The starting design is a nanobody directed at a DUF4352 domain-containing protein from Streptomyces. It sits with all three binding loops, CDR1, CDR2 and CDR3, against the target's strands and neighboring loops. The structures and binding changes described here come from computation, and none was observed experimentally.

Target: MASSPPPAADVAAFGRTQRYDDGVEVTVSAPVAFTPSAAAAGHTAGNKAVTLQVTVRNGGGERLELAVVQVRARDGEGREASRVFDAEPDLGTGLSGTLLPGRKAVAAYGFDVPPTTDALLDVEVQIGFERPALFWSGTVE

Starting nanobody: QVQLVESGGGLVQPGRSLRLSCAASGYTISLLFMAWYRQAPGKQRELVASIYPDGDTDYADSVKGRFTISRDNGKNTVYLQMNSLKPEDTAVYYCNVLRGGYWGQGTQVTVSS

Co-folded model of the target and the binder:
Amino acid sequence: MASSPPPAADVAAFGRTQRYDDGVEVTVSAPVAFTPSAAAAGHTAGNKAVTLQVTVRNGGGERLELAVVQVRARDGEGREASRVFDAEPDLGTGLSGTLLPGRKAVAAYGFDVPPTTDALLDVEVQIGFERPALFWSGTVE
Amino acid sequence: QVQLVESGGGLVQPGRSLRLSCAASGYTISLLFMAWYRQAPGKQRELVASIYPDGDTDYADSVKGRFTISRDNGKNTVYLQMNSLKPEDTAVYYCNVLRGGYWGQGTQVTVSS
């Protein structure tokens, strides 16, 4: 059985926290498969719907607007996964509002992943235009 | 395939303690944001405590200082230690992935004199 190599130094394993120089910290959980409800939007039959959570902690000294947080996912073949929206689990638009210094926020994100044999997912978090993107990679639970 | 099983509830007098367990299968809880919720009769389900992959925790104001969430990654189990129980803690307690959509049967906690 071959295992995946550890992520590169600038790509974290799921569950690990990455930190910007200004003290803003981001954590992405391992993606978990779920069965979308009949009311879900964005799911295509044959794809694997997954959910993951993103936490942002504002360790900086200034307010942080969470509407500028973008979360994207790609499968192990580089194909971008579309968002899935559902009421249960609560998979809405994601992080929102204003995060005061010293506070943290969490939101769940849904993605529709084409079937693959390796179950790998790459997740990118971008906070605004000036911070570099952060990456997590690993297997779907 | 994925299963979360709550246990450890019961009937206790005010001021006593209980420890709830949440055994997981099909998940690796150390990679997930795990949480305890509770639902009292006639009320909406509410978040009680959460534990993050890095070990950080968060608590509802009503339970701070009395409840402790923890986990044992080797047993793939999340715990809720509930001390100084009050009648208002009476509820069915559920574990889940934070903001998750799968709910088990829960475990009943009843605090009554």

Numbering runs sequentially along each chain, without an antibody numbering scheme. Every substitution is in the nanobody and is compared with the working design, the best so far.

## Variant 1: Tyr52Trp

Tyr52 in CDR2 rests against target Thr55 and Lys104. Does tryptophan suit this spot?

Prediction: The substitution is computed to be unfavorable. No reliable binding pose emerges, so crowding by the larger ring is only a guess.

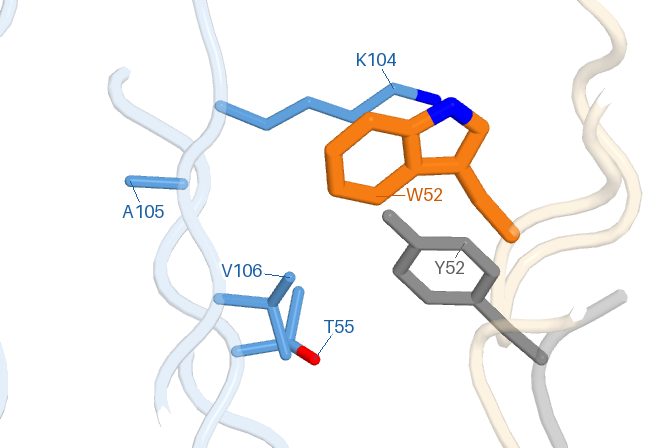
Tyr52Trp near target Thr55 and Lys104, with the old side chain gray, the new one orange and target residues blue. Only one of the repeated predictions is pictured each time, with dashes for its possible hydrogen bonds; a bond that most other predictions lack is treated as absent in the text.

## Variant 2: Pro53Leu

Pro53 in CDR2 touches target Gly15. What happens with leucine?

Prediction: Leucine is computed to be unfavorable, and the binder's placement is uncertain. Proline's rigidity may help shape the loop.

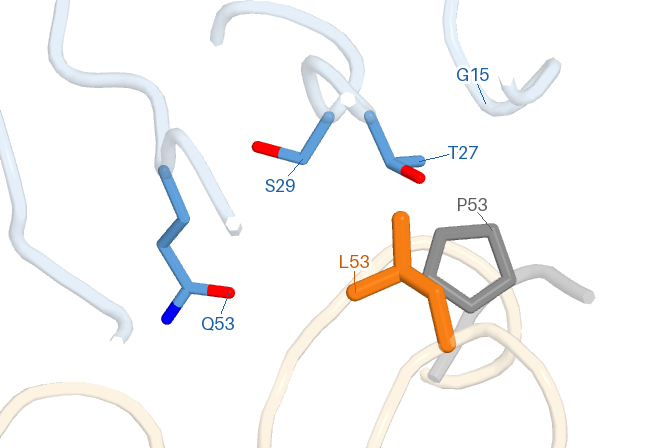
Pro53Leu beside target Gly15.

## Variant 3: Tyr102Asp

Tyr102 in CDR3 lies against target Phe34. How does a small acid compare?

Prediction: The exchange is computed to be favorable and is carried forward. Asp102 hydrogen-bonds to the backbone and side chain of target Thr35, which probably outweighs the aromatic contact it replaces.

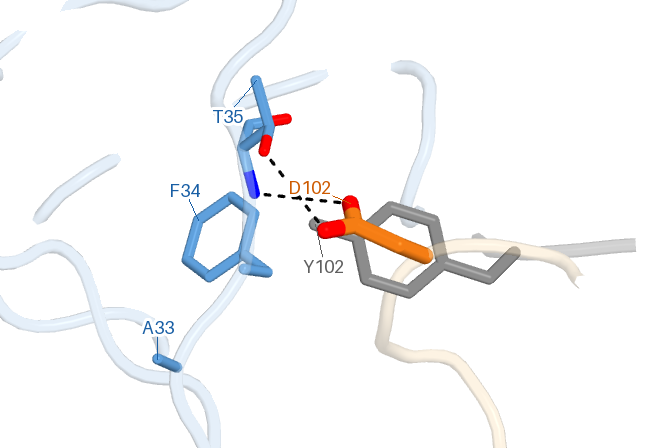
Tyr102Asp with target Phe34 and Thr35.

## Variant 4: Tyr27Ser

Tyr27 in CDR1 leans on target Val32. What does serine do here?

Prediction: Serine is computed to be strongly favorable and joins the working design. It touches and hydrogen-bonds to target Glu141, while binder Phe33 gains contact with target Val54 and binder Asp102 nestles against target Thr35. Removing the ring may let the binder settle closer.

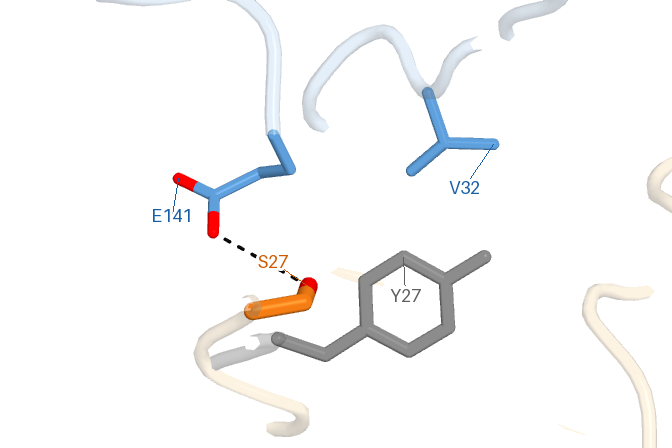
Tyr27Ser with target Val32 and Glu141.

## Variant 5: Asp102Tyr

Asp102 touches target Phe34 and Thr35 and hydrogen-bonds to the latter. With Ser27 in place, how does tyrosine fare?

Prediction: The reversal is computed to be strongly unfavorable. Tyrosine keeps only the Phe34 contact, and binder Leu98 loses its backbone hydrogen bond to target Gln53. A new contact between binder Arg99 and target Ala107 apparently cannot compensate.

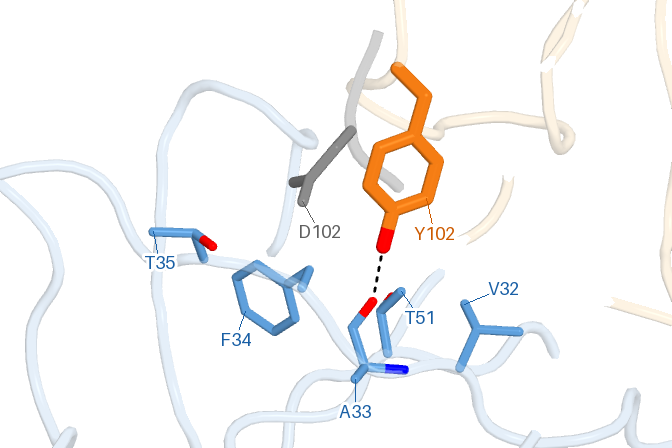
Asp102Tyr near target Phe34 and Thr35.

## Variant 6: Gly101Ile

Gly101 in CDR3 grazes target Phe34, Thr51 and Pro89. What follows from adding a branched side chain?

Prediction: The effect is computed to be strongly unfavorable. Isoleucine only brushes target Val32, Ala33 and Phe34, while binder Phe33 loses target Thr27, Ser29 and Val54. The bulk probably shifts the binder.

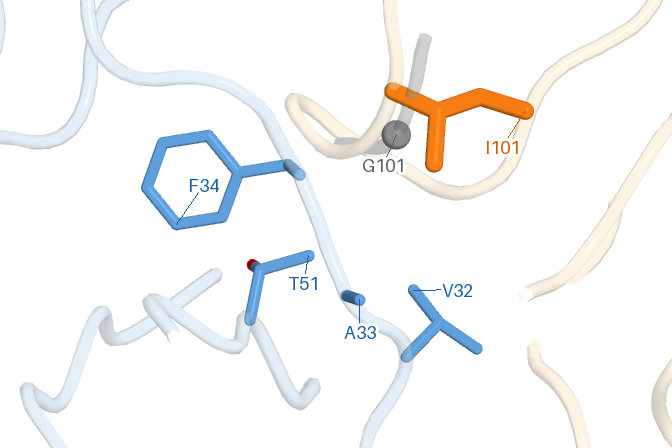
Gly101Ile near target Val32, Ala33 and Phe34.

## Variant 7: Phe33Tyr

Phe33 in CDR1 covers target Thr27, Ser29, Gln53, Val54, Thr55 and Val106. What difference does a hydroxyl make?

Prediction: Tyrosine is computed to be strongly unfavorable. It hydrogen-bonds to the target's Thr27 backbone and to Thr55, but no longer lies snugly against Thr27 or Val54, and binder Leu98 loses target Val106. The new bonds seem to come at the expense of fit.

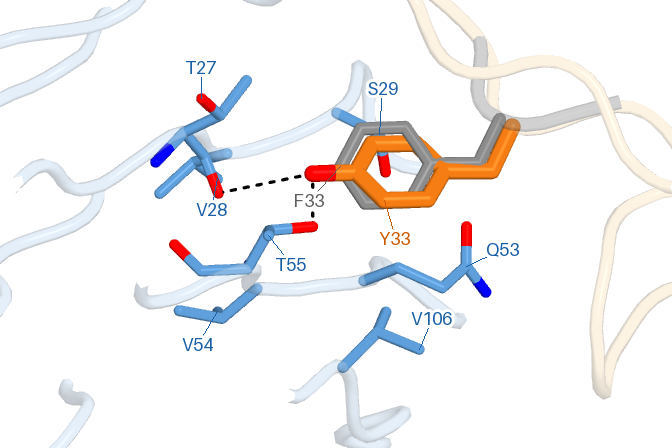
Phe33Tyr among target Thr27, Ser29, Gln53, Thr55 and Val106.

## Variant 8: Asp102Ile

Asp102 meets target Phe34 and hydrogen-bonds to Thr35. Does a hydrophobic side chain suit that pair?

Prediction: Isoleucine is computed to be strongly unfavorable, with no dependable pose. Its side chain cannot form hydrogen bonds, which may be the cause.

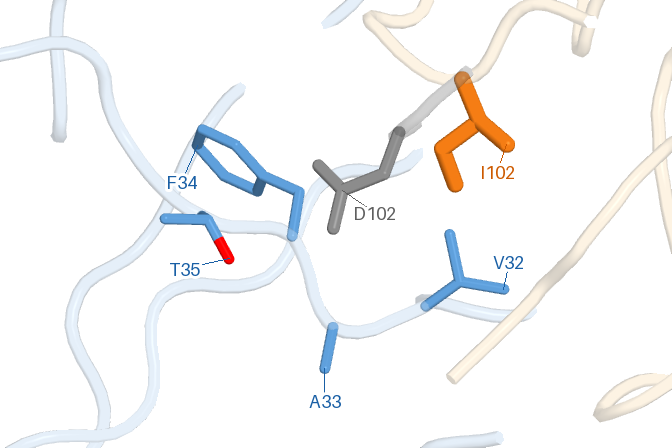
Asp102Ile near target Phe34 and Thr35.

## Variant 9: Asp56Leu

Asp56 in CDR2 forms salt bridges with target Arg57 and Lys104. How does leucine compare?

Prediction: This change is computed to be strongly unfavorable. Leucine makes no lasting target contact, and binder Tyr52 loses target Thr55. The basic patch likely needs an opposite charge.

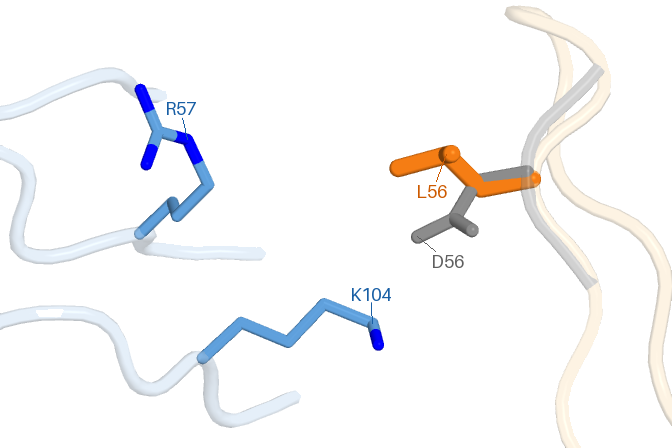
Asp56Leu with target Arg57 and Lys104.

## Variant 10: Asp58Gly

Asp58, also in CDR2, forms a salt bridge with target Lys104. What if its side chain is removed?

Prediction: Removal is computed to be strongly unfavorable and leaves the pose uncertain. Lost charge pairing or a looser backbone could be responsible.

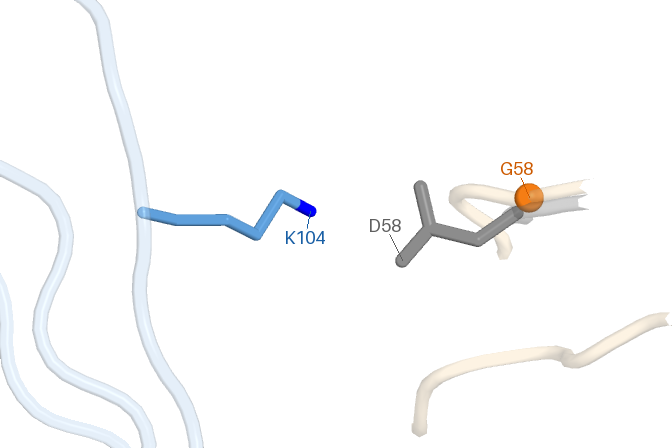
Asp58Gly near target Lys104.

## Variant 11: Arg99Phe

Arg99 in CDR3 hydrogen-bonds to the backbone of target Val106. What does an aromatic ring do in its place?

Prediction: Phenylalanine is computed to be favorable and enters the working design. It lies against target Asp90, Val106, Ala107 and Ala108, and forms a backbone-to-backbone hydrogen bond with Asp90. Covering this largely nonpolar patch probably outweighs the contacts that binder Phe33 and Tyr52 lose with target Val54 and Thr55, respectively.

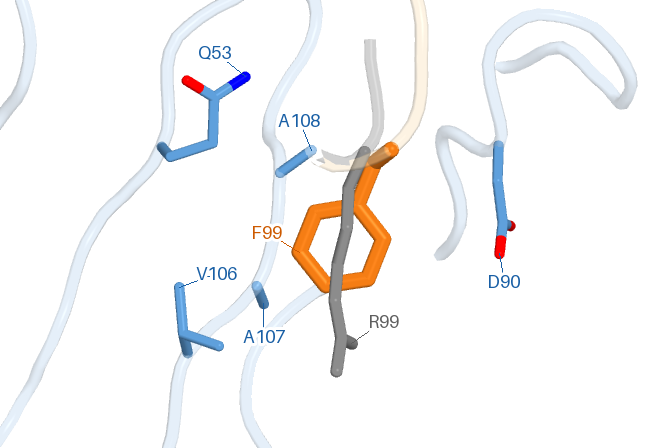
Arg99Phe with target Asp90, Val106, Ala107 and Ala108.

## Variant 12: Asp102Thr

Asp102 still touches target Phe34 and hydrogen-bonds to Thr35. How does a neutral polar residue fare?

Prediction: Threonine is computed to be strongly unfavorable. It has no stable contact, and binder Phe99 parts from target Asp90. A hydroxyl apparently cannot reproduce the carboxylate's bonding geometry.

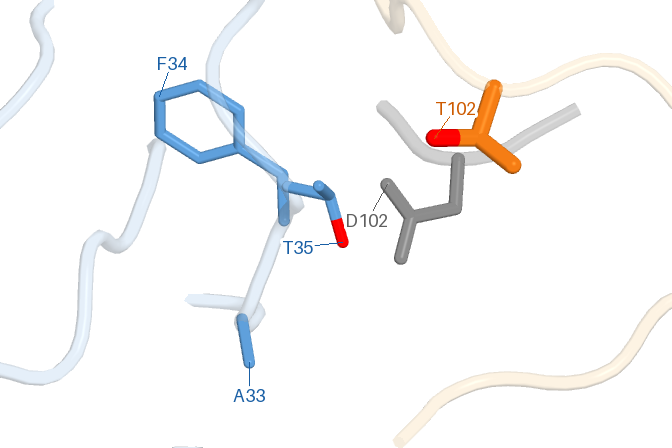
Asp102Thr near target Phe34 and Thr35.

## Variant 13: Ser27Asn

Ser27 now rests against target Glu141 without the earlier hydrogen bond. What does asparagine change?

Prediction: The substitution is computed to be about neutral, so serine stays. Asparagine also touches Glu141, while binder Gln1 gains target Ala33 and binder Val2 loses Glu141. Either small polar residue seems to fit.

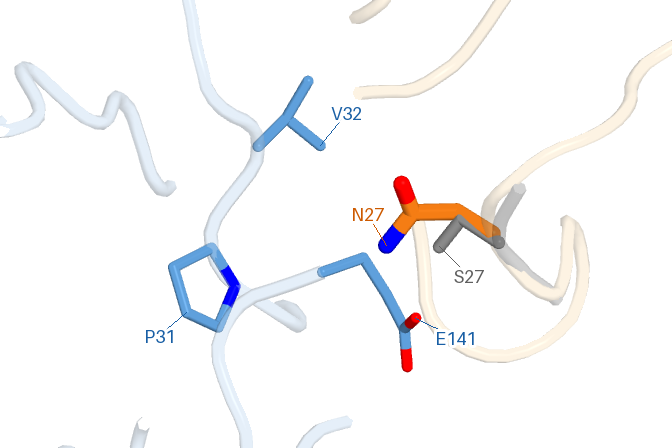
Ser27Asn beside target Glu141.

## Variant 14: Gly100Ser

Gly100 in CDR3 lightly touches target Thr51 and Pro89. How much does a small side chain matter?

Prediction: Serine is computed to be strongly unfavorable. It just skims Pro89, while binder Phe99 loses its close fit with target Asp90 and binder Phe33 loses target Thr27. The loop may need a backbone shape that glycine adopts most easily.

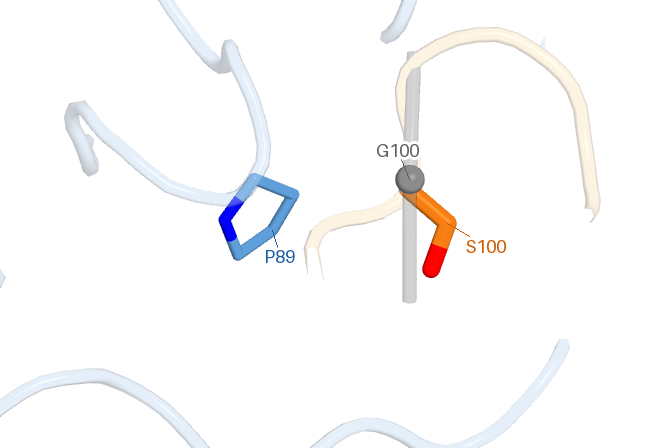
Gly100Ser beside target Pro89.

## Variant 15: Asp102Ala

Asp102 sits against target Phe34 and bonds to Thr35. What comes of trimming it to alanine?

Prediction: The trim is computed to be unfavorable, though less severely than threonine. Alanine makes no persistent contact, again suggesting that the bonds to Thr35 matter.

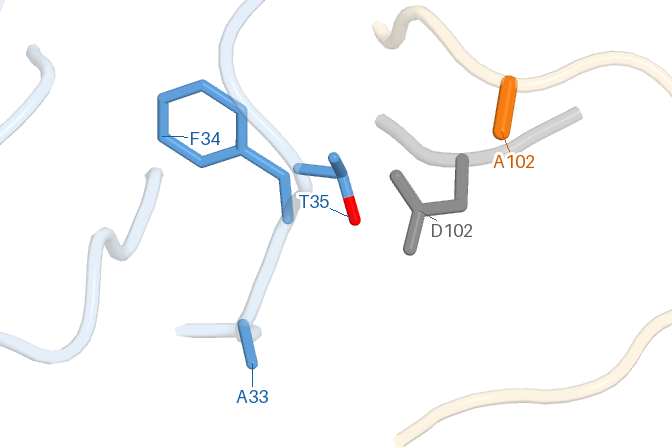
Asp102Ala near target Phe34 and Thr35.

## Variant 16: Asp102Tyr

Asp102 retains its contacts with target Phe34 and Thr35. Does tyrosine behave differently with binder Phe99 present?

Prediction: Once more, it is computed to be strongly unfavorable. Tyrosine now holds no consistent contact, and although binder Tyr52 regains target Thr55, the missing Thr35 bonds probably count for more.

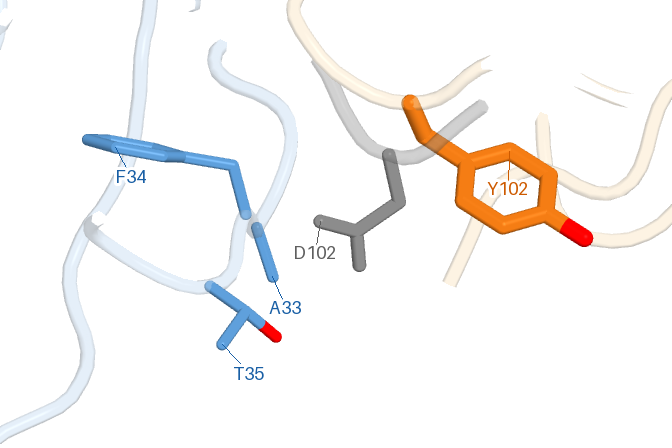
Asp102Tyr with target Ala33, Phe34 and Thr35.

## Variant 17: Ser27Phe

Ser27 adjoins target Glu141. How does a ring without tyrosine's hydroxyl fare?

Prediction: Phenylalanine is computed to be strongly unfavorable. It scarcely reaches Glu141, and binder Leu31 shifts toward target Gly15, losing its backbone hydrogen bond with target Ala30. Since both aromatic residues trail serine, bulk is the likely problem.

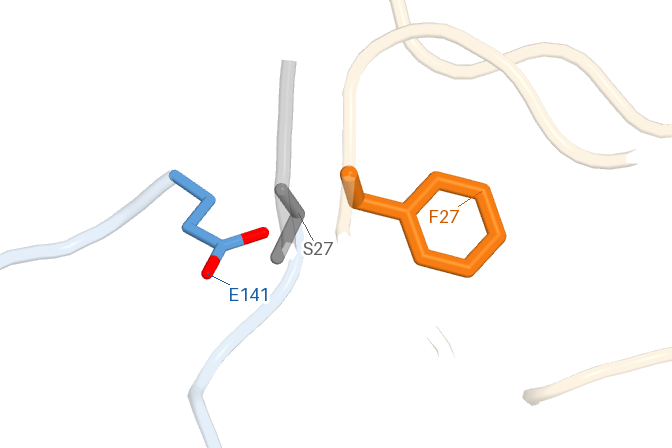
Ser27Phe near target Glu141.

## What this target wants

The best design is variant 11, which carries Tyr27Ser/Arg99Phe/Tyr102Asp. It has a confidently modelled interface and is predicted to bind far better than the start.

Final nanobody: QVQLVESGGGLVQPGRSLRLSCAASGSTISLLFMAWYRQAPGKQRELVASIYPDGDTDYADSVKGRFTISRDNGKNTVYLQMNSLKPEDTAVYYCNVLFGGDWGQGTQVTVSS

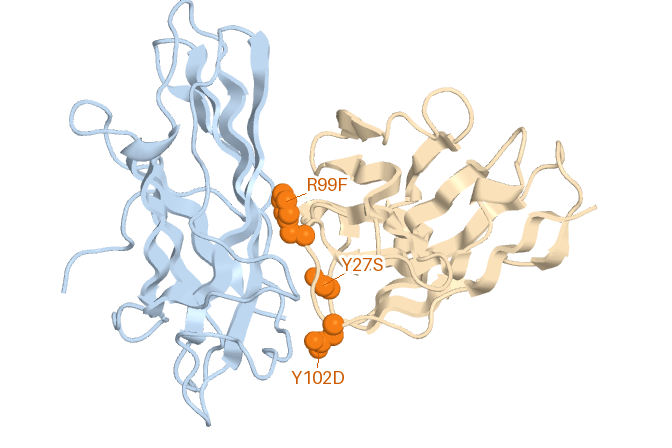
The final complex, with the target pale blue, the binder pale orange and the substituted side chains as orange spheres.

The predictions favor phenylalanine at binder positions 33 and 99, covering the target's strands around Val106, with binder Leu98 alongside. They favor aspartate at 56 and 58, facing the basic patch of target Arg57 and Lys104, and at 102, where it bonds to target Thr35 and outperforms every alternative tried. Binder position 27 does best with a small polar residue beside target Glu141. Binder Leu31 and Leu32 also hold the target loop at Ala30, but were never varied.

The changes predicted to weaken binding are aromatic rings at binder positions 27 or 102, a hydroxyl on Phe33, loss of any of those three aspartates, and the side chains tried in place of Gly100 and Gly101. Binder Tyr52 and Pro53 also look best kept, though each was tested against only one alternative, with an uncertain pose.